# Editing a minibinder against a Vagococcus zengguangii DUF386 protein

The starting design is a 69-residue minibinder that lays its fourth strand alongside a strand of the target, a DUF386 domain-containing protein from Vagococcus zengguangii.

Target: MLMDRYFVKDHHTLEKLAHFWPKIVELIEEIKVGHYSNGSHELSEGLTMNIFGYETNNQEERLFEVHQENIDIHVVLAGMEQVQLLMPGNYAEVVYDLSTDSATFQEVSDEKISCVIGDILVIDTEIAHKTGIMLEEKQAIKKVVFKLKV

Starting binder: MSREVFVESRGGIEMSVSENPNDSVTLTFRDPEGFRLIIVFPREKAEPYLASHSELFNLAILLRRRRRR

Folding the sequences together gives this model.
């Protein structure tokens, strides 16, 4: 059954998220107290995180990014940003860089979420996201992004 | 325009479900101290995520507990 195949994939993704969630939550608190430097950290099989900062910008200066095998968990540590989203089927076919599990492209979306300190945004595979968009003016943002292989 | 279509509270956490114009659904968990856990998925995936909302409540509860330490 087509629904059985689709349901099994989504159930597996949620199981992976629940399994790693306690560690992700602990890591967020350890990052807040300064236990990790900026940069990429491989934490365990299928879980990595990137801690970084930059200046937010006009949406025209930002690219959509999308992943096939990893879900993203975005946590704002300082500052704020707008995130635009595009669902599967609402962007043109892309060529993935398999070494980074990513593709990028130019587009604009009306689906927007404002993210501030205290927000955690979970983005499933194949949902394209444009981050780092300024709200009112350019400002510094610091964030961690967890990648969880599913 | 997004519209809120369902709200449920459990353990001091409020869950809301919002339908968005681009065939996405947003599931938001909010605690009294202001954090938000936001999960976005395509409309066609809504059934498995909504069927699992009790499990997703547990994610938000754990997040709240760790922040309070």
């Amino acid at each position: 059954m087509l629904m059985d195949r689709y349901f099994v994939k989504d159930h597996h993704t949620l199981e992976k998220l629940a399994h790693f969630w306690p560690k992700i939550v602990e890591l967020i608190e350890e990052i807040k107290v300064g236990h990790y430097s900026n940069g990429s950290h491989e934490l365990s099989e299928g879980l990595t995180m990137n801690i970084f900062g930059y200046e937010t910008n006009n949406q025209e200066e930002r690219l959509f990014e999308v992943h096939q095998e990893n879900i993203d968990i975005h946590v704002v540590l300082a500052g704020m940003e707008q995130v635009q989203l595009l669902m599967p089927g609402n962007y043109a076919e892309v060529v993935y860089d398999l070494s980074t599990d990513s593709a990028t492209f130019q587009e604009v979306s009306d689906e927007k979420i404002s993210c501030v300190i205290g927000d955690i945004l979970v983005i499933d595979t194949e949902i394209a996201h444009k981050t780092g968009i300024m709200l009112e003016e350019k400002q510094a943002i610091k964030k961690v992004v967890f990648k969880l292989k599913v | 325009m997004s519209r809120e279509v369902f709200v449920e509270s459990r353990g001091g956490i409020e869950m809301s479900v919002s339908e968005n114009p681009n065939d996405s659904v947003t599931l938001t968990f909010r605690d009294p101290e202001g954090f938000r856990l936001i999960i976005v998925f395509p409309r066609e995936k809504a059934e498995p995520y909504l069927a699992s909302h009790s499990e997703l409540f547990n994610l938000a509860i754990l997040l709240r507990r760790r922040r309070r330490r």

Binder Arg36, Ile38 and Val40 make backbone hydrogen bonds along target Gly118 to Val122, while binder Leu37, Leu59, Leu62 and Leu63 cover a largely hydrophobic patch around target Trp21. Salt bridges join binder Arg36 to target Asp119 and binder Lys45 to target Asp124.

All structures and outcomes here come from computation, with no affinity measured. Each candidate is built from and compared with the reference, the best design so far.

## R67D

Binder Arg67, in the second helix, grazes target Glu29 and Lys32. Replacing it with aspartate brings a large predicted loss. Asp67 has no steady target contact, and reversing the charge near Glu29 may turn attraction into repulsion.

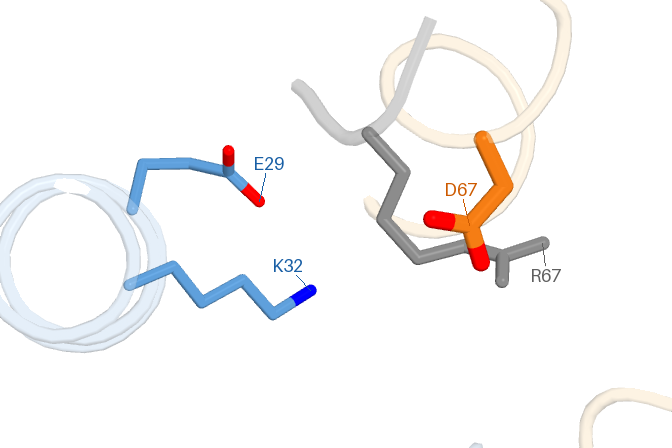
R67D with target Glu29 and Lys32, showing the old side chain in gray, the new one in orange and target residues in blue. Only one of the repeated predictions is pictured each time, with dashes for its possible hydrogen bonds; the discussion ignores those that don't recur across predictions.

## E14R

Binder Glu14 lies on the second strand without a lasting target contact. With arginine there, predicted affinity decreases. Arg14 also makes no lasting contact, so the interface offers no clear explanation.

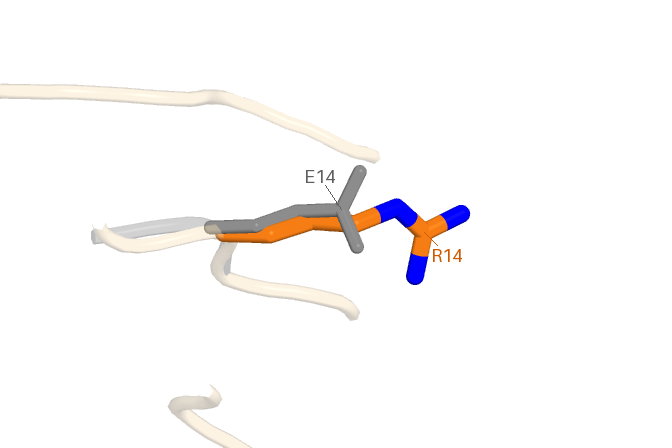
E14R, with no target residue near enough to draw.

## I39V, V40I and A60I

On the binder's pairing strand, Ile39 touches target Val122, and Val40 touches target Leu85 and hydrogen-bonds to Val122. Binder Ala60 makes no steady contact. Together the edits give a predicted loss. Ile40 additionally reaches target Ile113 and Leu121, but binder Leu59 loses its hydrogen bond to target Trp21. No single edit can be blamed.

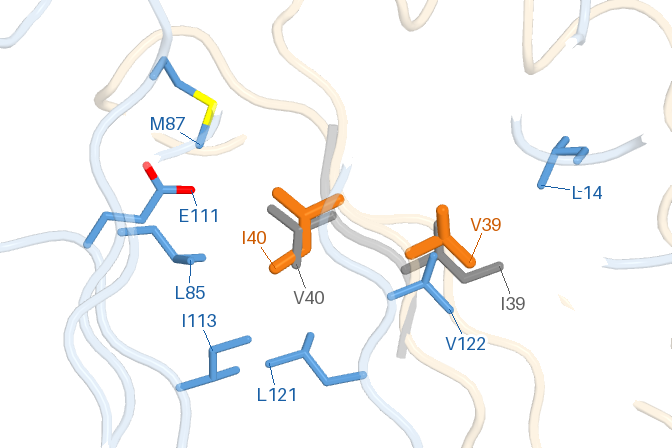
V40I and I39V among target residues including Leu85, Ile113, Leu121 and Val122.

## L37M

Binder Leu37 rests against target Trp21 and Ile120. Predicted affinity decreases sharply with methionine. The model cannot place this binder reliably, so its contacts are unknown; a flexible chain may fit the patch less well than branched leucine.

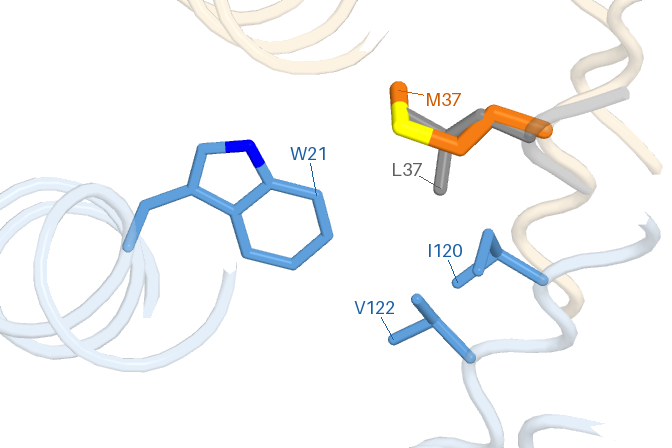
L37M beside target Trp21, Ile120 and Val122.

## E44D

Glu44, in the binder's first helix, has no stable hold on the target. Shortening it to aspartate produces a predicted loss. Asp44 makes no steady contact either, though aspartate's poorer fit to helices could matter.

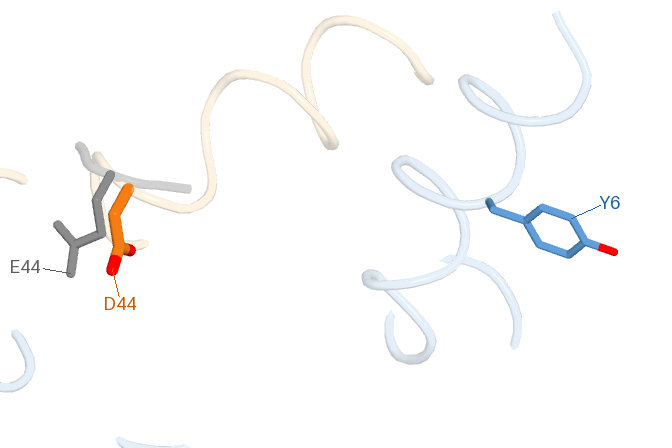
E44D near target Tyr6.

## N22S, D23G and F35L

Binder Asn22 sits in a loop, brushing target residues that include Met87, Asn90 and Glu111. Binder Asp23 just reaches target Met87, and binder Phe35 just reaches target Gly118. The combination yields a predicted gain and becomes the reference.

Ser22 hydrogen-bonds to target Glu111 and, through its backbone, to Asn90. Gly23 stays marginal, Leu35 has no steady contact, and binder Arg36 loses its backbone bond to target Gly118. A small serine beside a flexible glycine may let the loop settle closer, although none of these edits is tested alone.

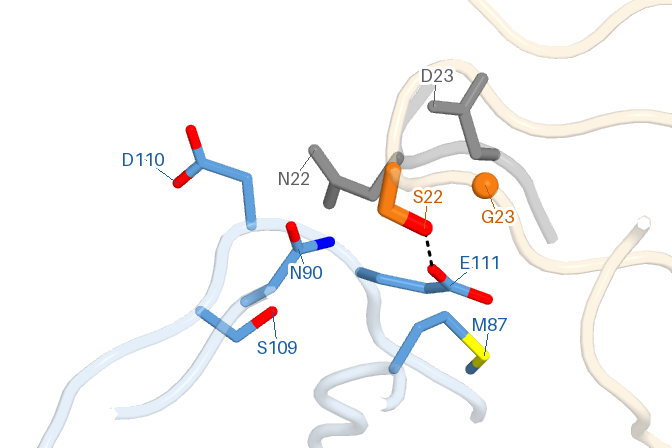
N22S and D23G with target Met87, Asn90 and Glu111 among the residues drawn.

## L37M, V40M and P48K

Binder Leu37 contacts target Trp21 and Ile120. Binder Val40 now touches target Leu85 and Ile127, with backbone bonds to Val122 and Asp124, while binder Pro48 meets target Phe7 and Asp10. Predicted affinity decreases for this candidate.

Met37 keeps leucine's partners and Lys48 forms a salt bridge with target Asp10, but Met40 gives up Ile127 and the Asp124 bond. Weaker strand pairing may contribute, though the three effects cannot be separated.

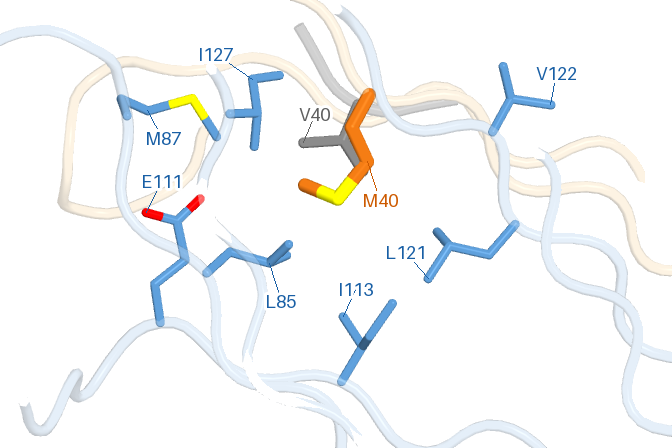
V40M among target residues including Leu85, Val122 and Ile127.

## I39V

Binder Ile39, which leans on target Val122, becomes valine. The result is a predicted loss. Val39 still reaches Val122, while binder Tyr49 loses its hydrogen bond to target Asp124. The smaller side chain plausibly fills the space less completely.

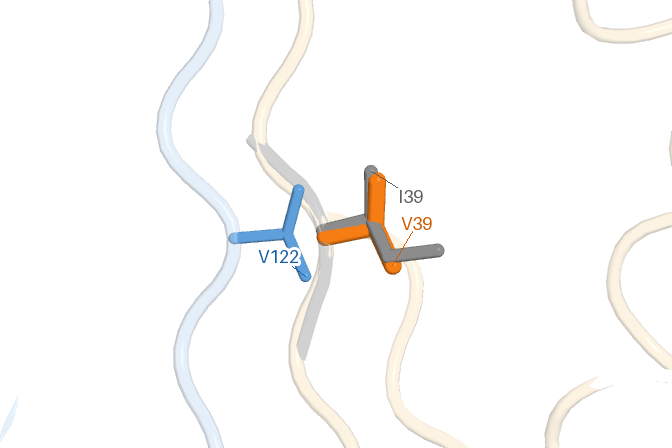
I39V beside target Val122.

## R67Y

Tyrosine replaces binder Arg67, which only skims target Glu29. A large predicted loss follows, even though Tyr67 lies against target Ile28 and Lys32. The added packing apparently cannot make up for removing a positive charge near Glu29.

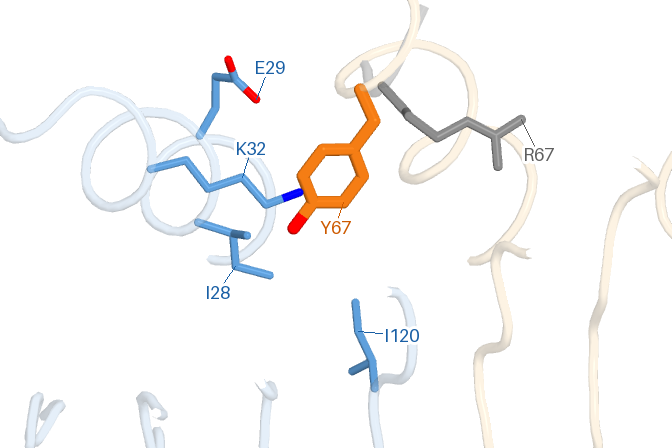
R67Y with target Ile28, Glu29, Lys32 and Ile120.

## I38P, E44R and R66N

Binder Ile38 touches target Ile113 and Leu121 and pairs its backbone with Ile120 and Val122. Binder Glu44 has no steady partner, and binder Arg66 rests on target Val25 and Glu29. With all three edited, predicted affinity decreases.

The binder adopts a different pose, with Pro38 at target Met3, Arg5 and Tyr6, and Asn66 at target Trp21 and Pro22. Proline lacks the backbone NH needed for two-way strand pairing, a plausible but unisolated cause.

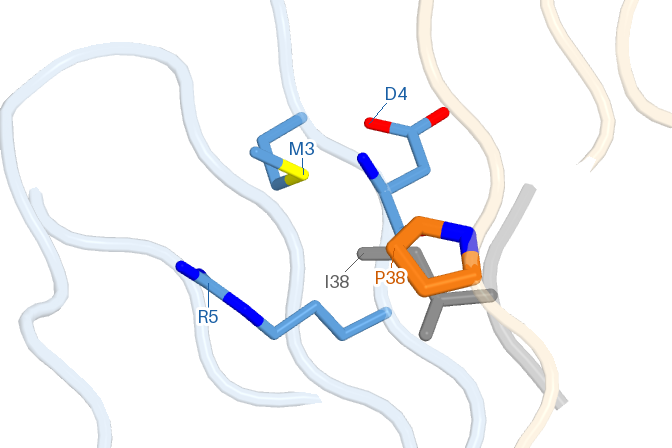
I38P near target Met3, Asp4 and Arg5, with the old binder laid onto the new pose.

## P48K

Binder Pro48, in the first helix, sits against target Phe7 and Asp10. Lysine alone gives a predicted gain, and this candidate becomes the reference.

Lys48 only grazes Asp10, but binder Lys45 gains a hydrogen bond to target Thr13, and binder Tyr49 trades its bond with target Asp124 for one to the Leu14 backbone. Removing proline may let the helix seat better. The earlier loss alongside L37M and V40M therefore probably comes from one or both methionines.

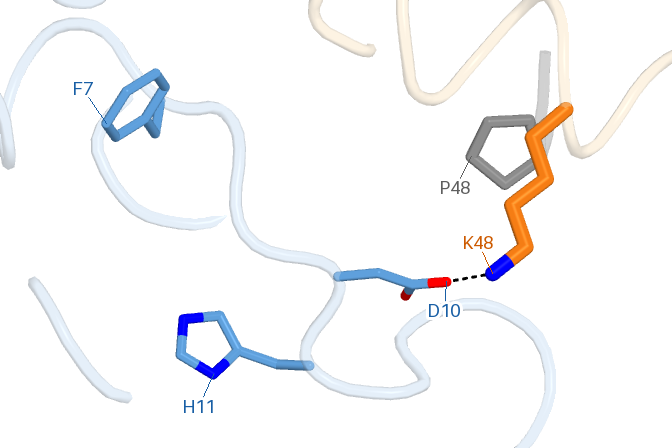
P48K with target Phe7, Asp10 and His11.

## I39M

Methionine replaces binder Ile39 at its contact with target Val122. Predicted affinity increases, and the edit is carried forward.

Met39 keeps the same partner. Elsewhere, binder Ser22 adds a hydrogen bond to the backbone of target Met87, and binder Pro21 meets target Glu111 as binder Asn20 and Ser24 lose their bonds to it. Given the loss with valine, a longer hydrophobic side chain seems to suit this position.

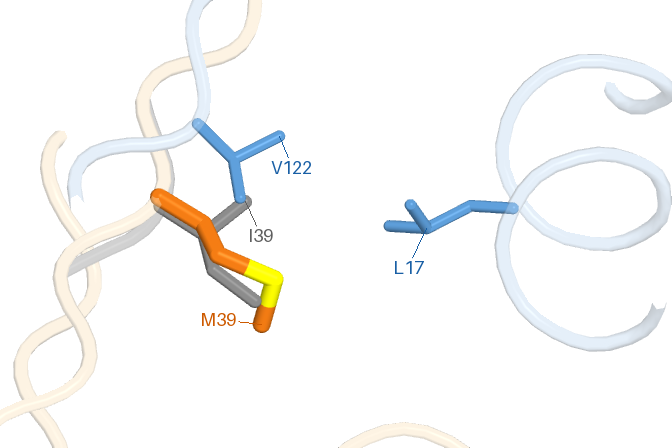
I39M beside target Leu17 and Val122.

## R67H

Binder Arg67, still lightly touching target Glu29, becomes histidine. This brings a predicted loss. His67 brushes target Glu29 and Lys32 but is shorter and mostly neutral, again consistent with a preference for positive charge.

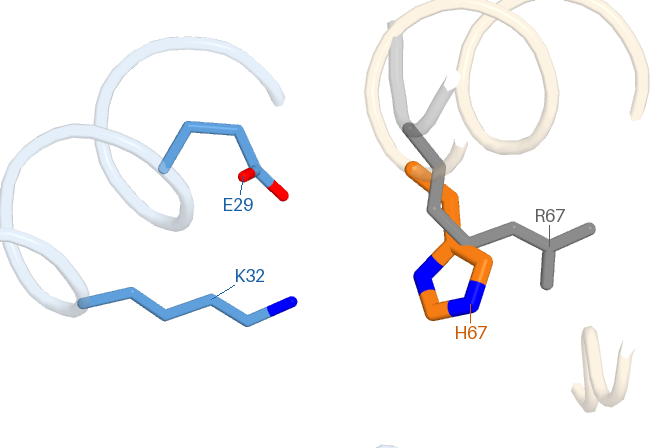
R67H with target Glu29 and Lys32.

## M39V, V40I and A60I

Binder Met39 touches target Val122; binder Val40 touches target Leu85 and Ile127 and pairs with Val122 and Asp124; binder Ala60 has no steady partner. Predicted affinity decreases steeply.

Ile40 exchanges Ile127 for target Leu121 and loses the Asp124 bond, while binder Ser22 loses its bonds to target Met87 and Asn90. Both strand and loop appear less well seated, with the responsibility unresolved among the edits.

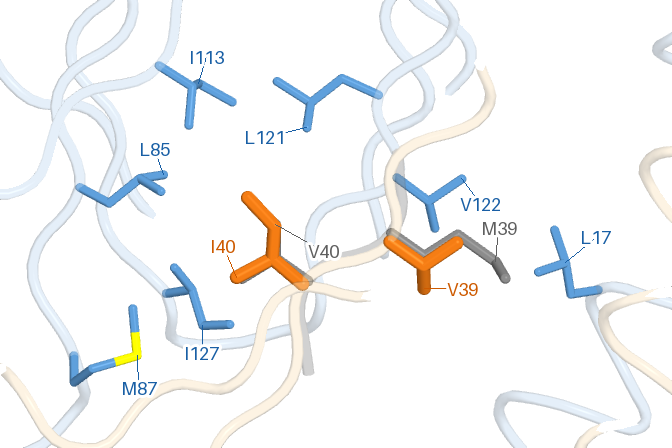
V40I and M39V among target residues including Leu17, Leu85, Val122 and Ile127.

## F29I

Phe29, on the binder's third strand, makes no persistent target contact. Isoleucine there causes a large predicted loss. Ile29 has no steady contact either, but the pose shifts and binder Ser22 leaves target Met87. The aromatic ring may support the fold that presents the interface.

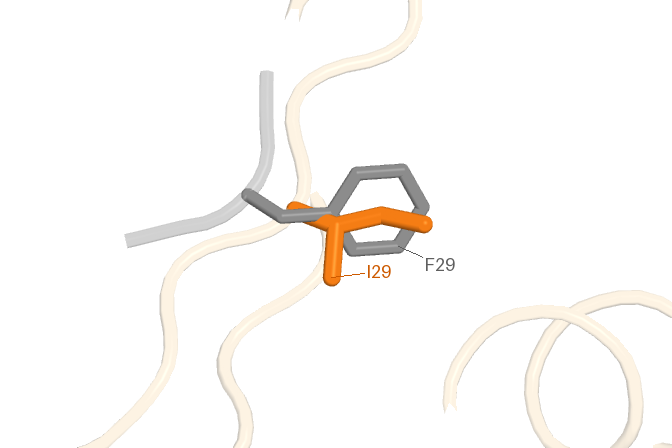
F29I, with no target residue close enough to appear.

## M39V, H53A and L62E

Binder Met39 meets target Val122, and binder Leu62 covers target Trp21 and Pro22; binder His53 lacks a steady contact. The candidate shows a large predicted loss.

Glu62 keeps only Trp21, and binder Ser22 lets go of target Met87. A carboxylate on a hydrophobic patch is probably costly, but the shorter Val39 or the edit to Ala53 may also contribute.

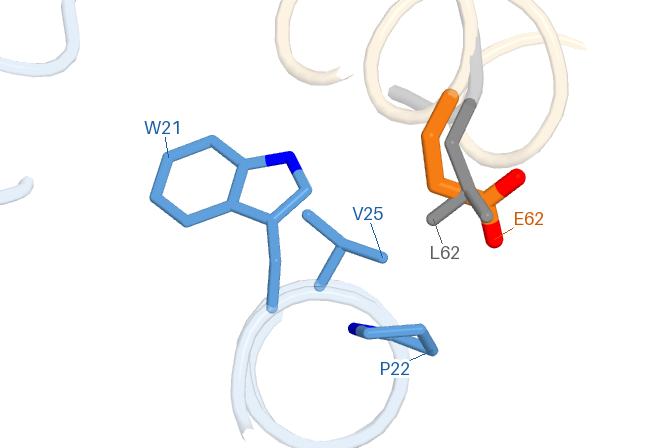
L62E with target Trp21, Pro22 and Val25.

## L37F

Phenylalanine takes the place of binder Leu37 against target Trp21 and Ile120. Predicted affinity decreases. Phe37 additionally reaches target Val122, yet binder Ser22 loses its bonds to target Met87 and Asn90. As with methionine, shape seems to matter more than hydrophobicity alone.

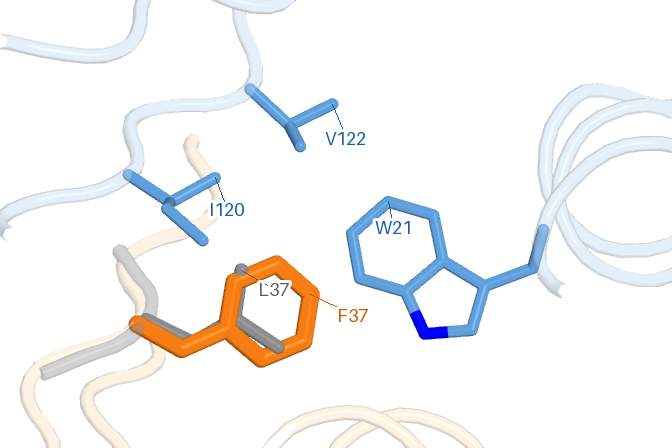
L37F beside target Trp21, Ile120 and Val122.

## M39V, R65L and R69Q

Binder Met39 contacts target Val122, whereas Arg65 and Arg69, in the binder's C-terminal end, have no steady partners. The three edits produce a large predicted loss.

Val39 retains Val122, Leu65 and Gln69 make no steady contacts, and binder Ser22 loses its hold on target Met87. Reduced packing and reduced positive charge are both possible causes.

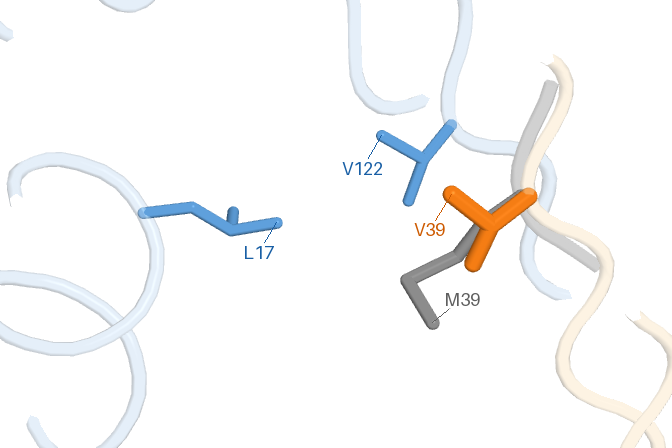
M39V beside target Leu17 and Val122.

## The resulting design and what the target wants

The best design carries N22S, D23G, F35L, I39M and P48K. It shows a large predicted gain over the start, with a confidently modelled interface.

Final binder: MSREVFVESRGGIEMSVSENPSGSVTLTFRDPEGLRLIMVFPREKAEKYLASHSELFNLAILLRRRRRR

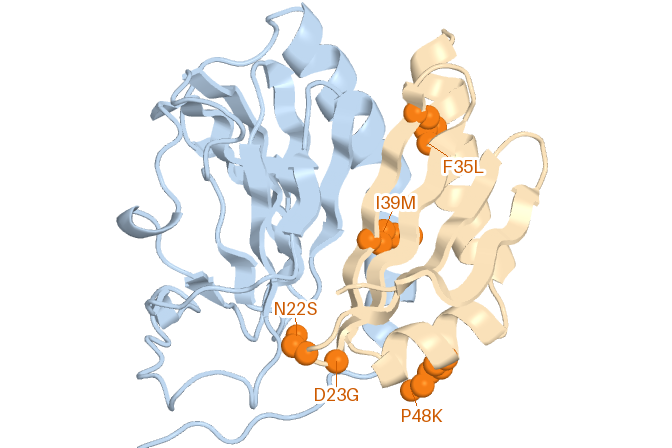
The whole final complex, with the target in pale blue, the binder in pale orange and side chains that differ from the start as orange spheres.

The predictions favor a binder strand that pairs with target Ile120, Val122 and Asp124. Along it, they favor leucine at 37 against target Trp21, methionine at 39 against Val122, and the original Ile38 and compact Val40. Binder Leu59, Leu62 and Leu63 complete the hydrophobic cover over target Trp21 and its neighbors.

Around that core, the best model retains binder Arg36 and Lys45 opposite target Asp119 and Asp124. The predictions prefer arginine at binder position 67 near target Glu29, and lysine over proline at 48. Binder Ser22 and Gly23 suit the surface around target Met87, Asn90 and Glu111, although their evidence is shared with Leu35.

The predictions disfavor valine at 39, methionine or phenylalanine at 37, and replacing Phe29, Glu14 or Glu44 as tried here, despite those three binder residues lacking steady contacts. On evidence from combined edits only, they also argue against proline in the pairing strand, larger residues at 40 and an acid at 62.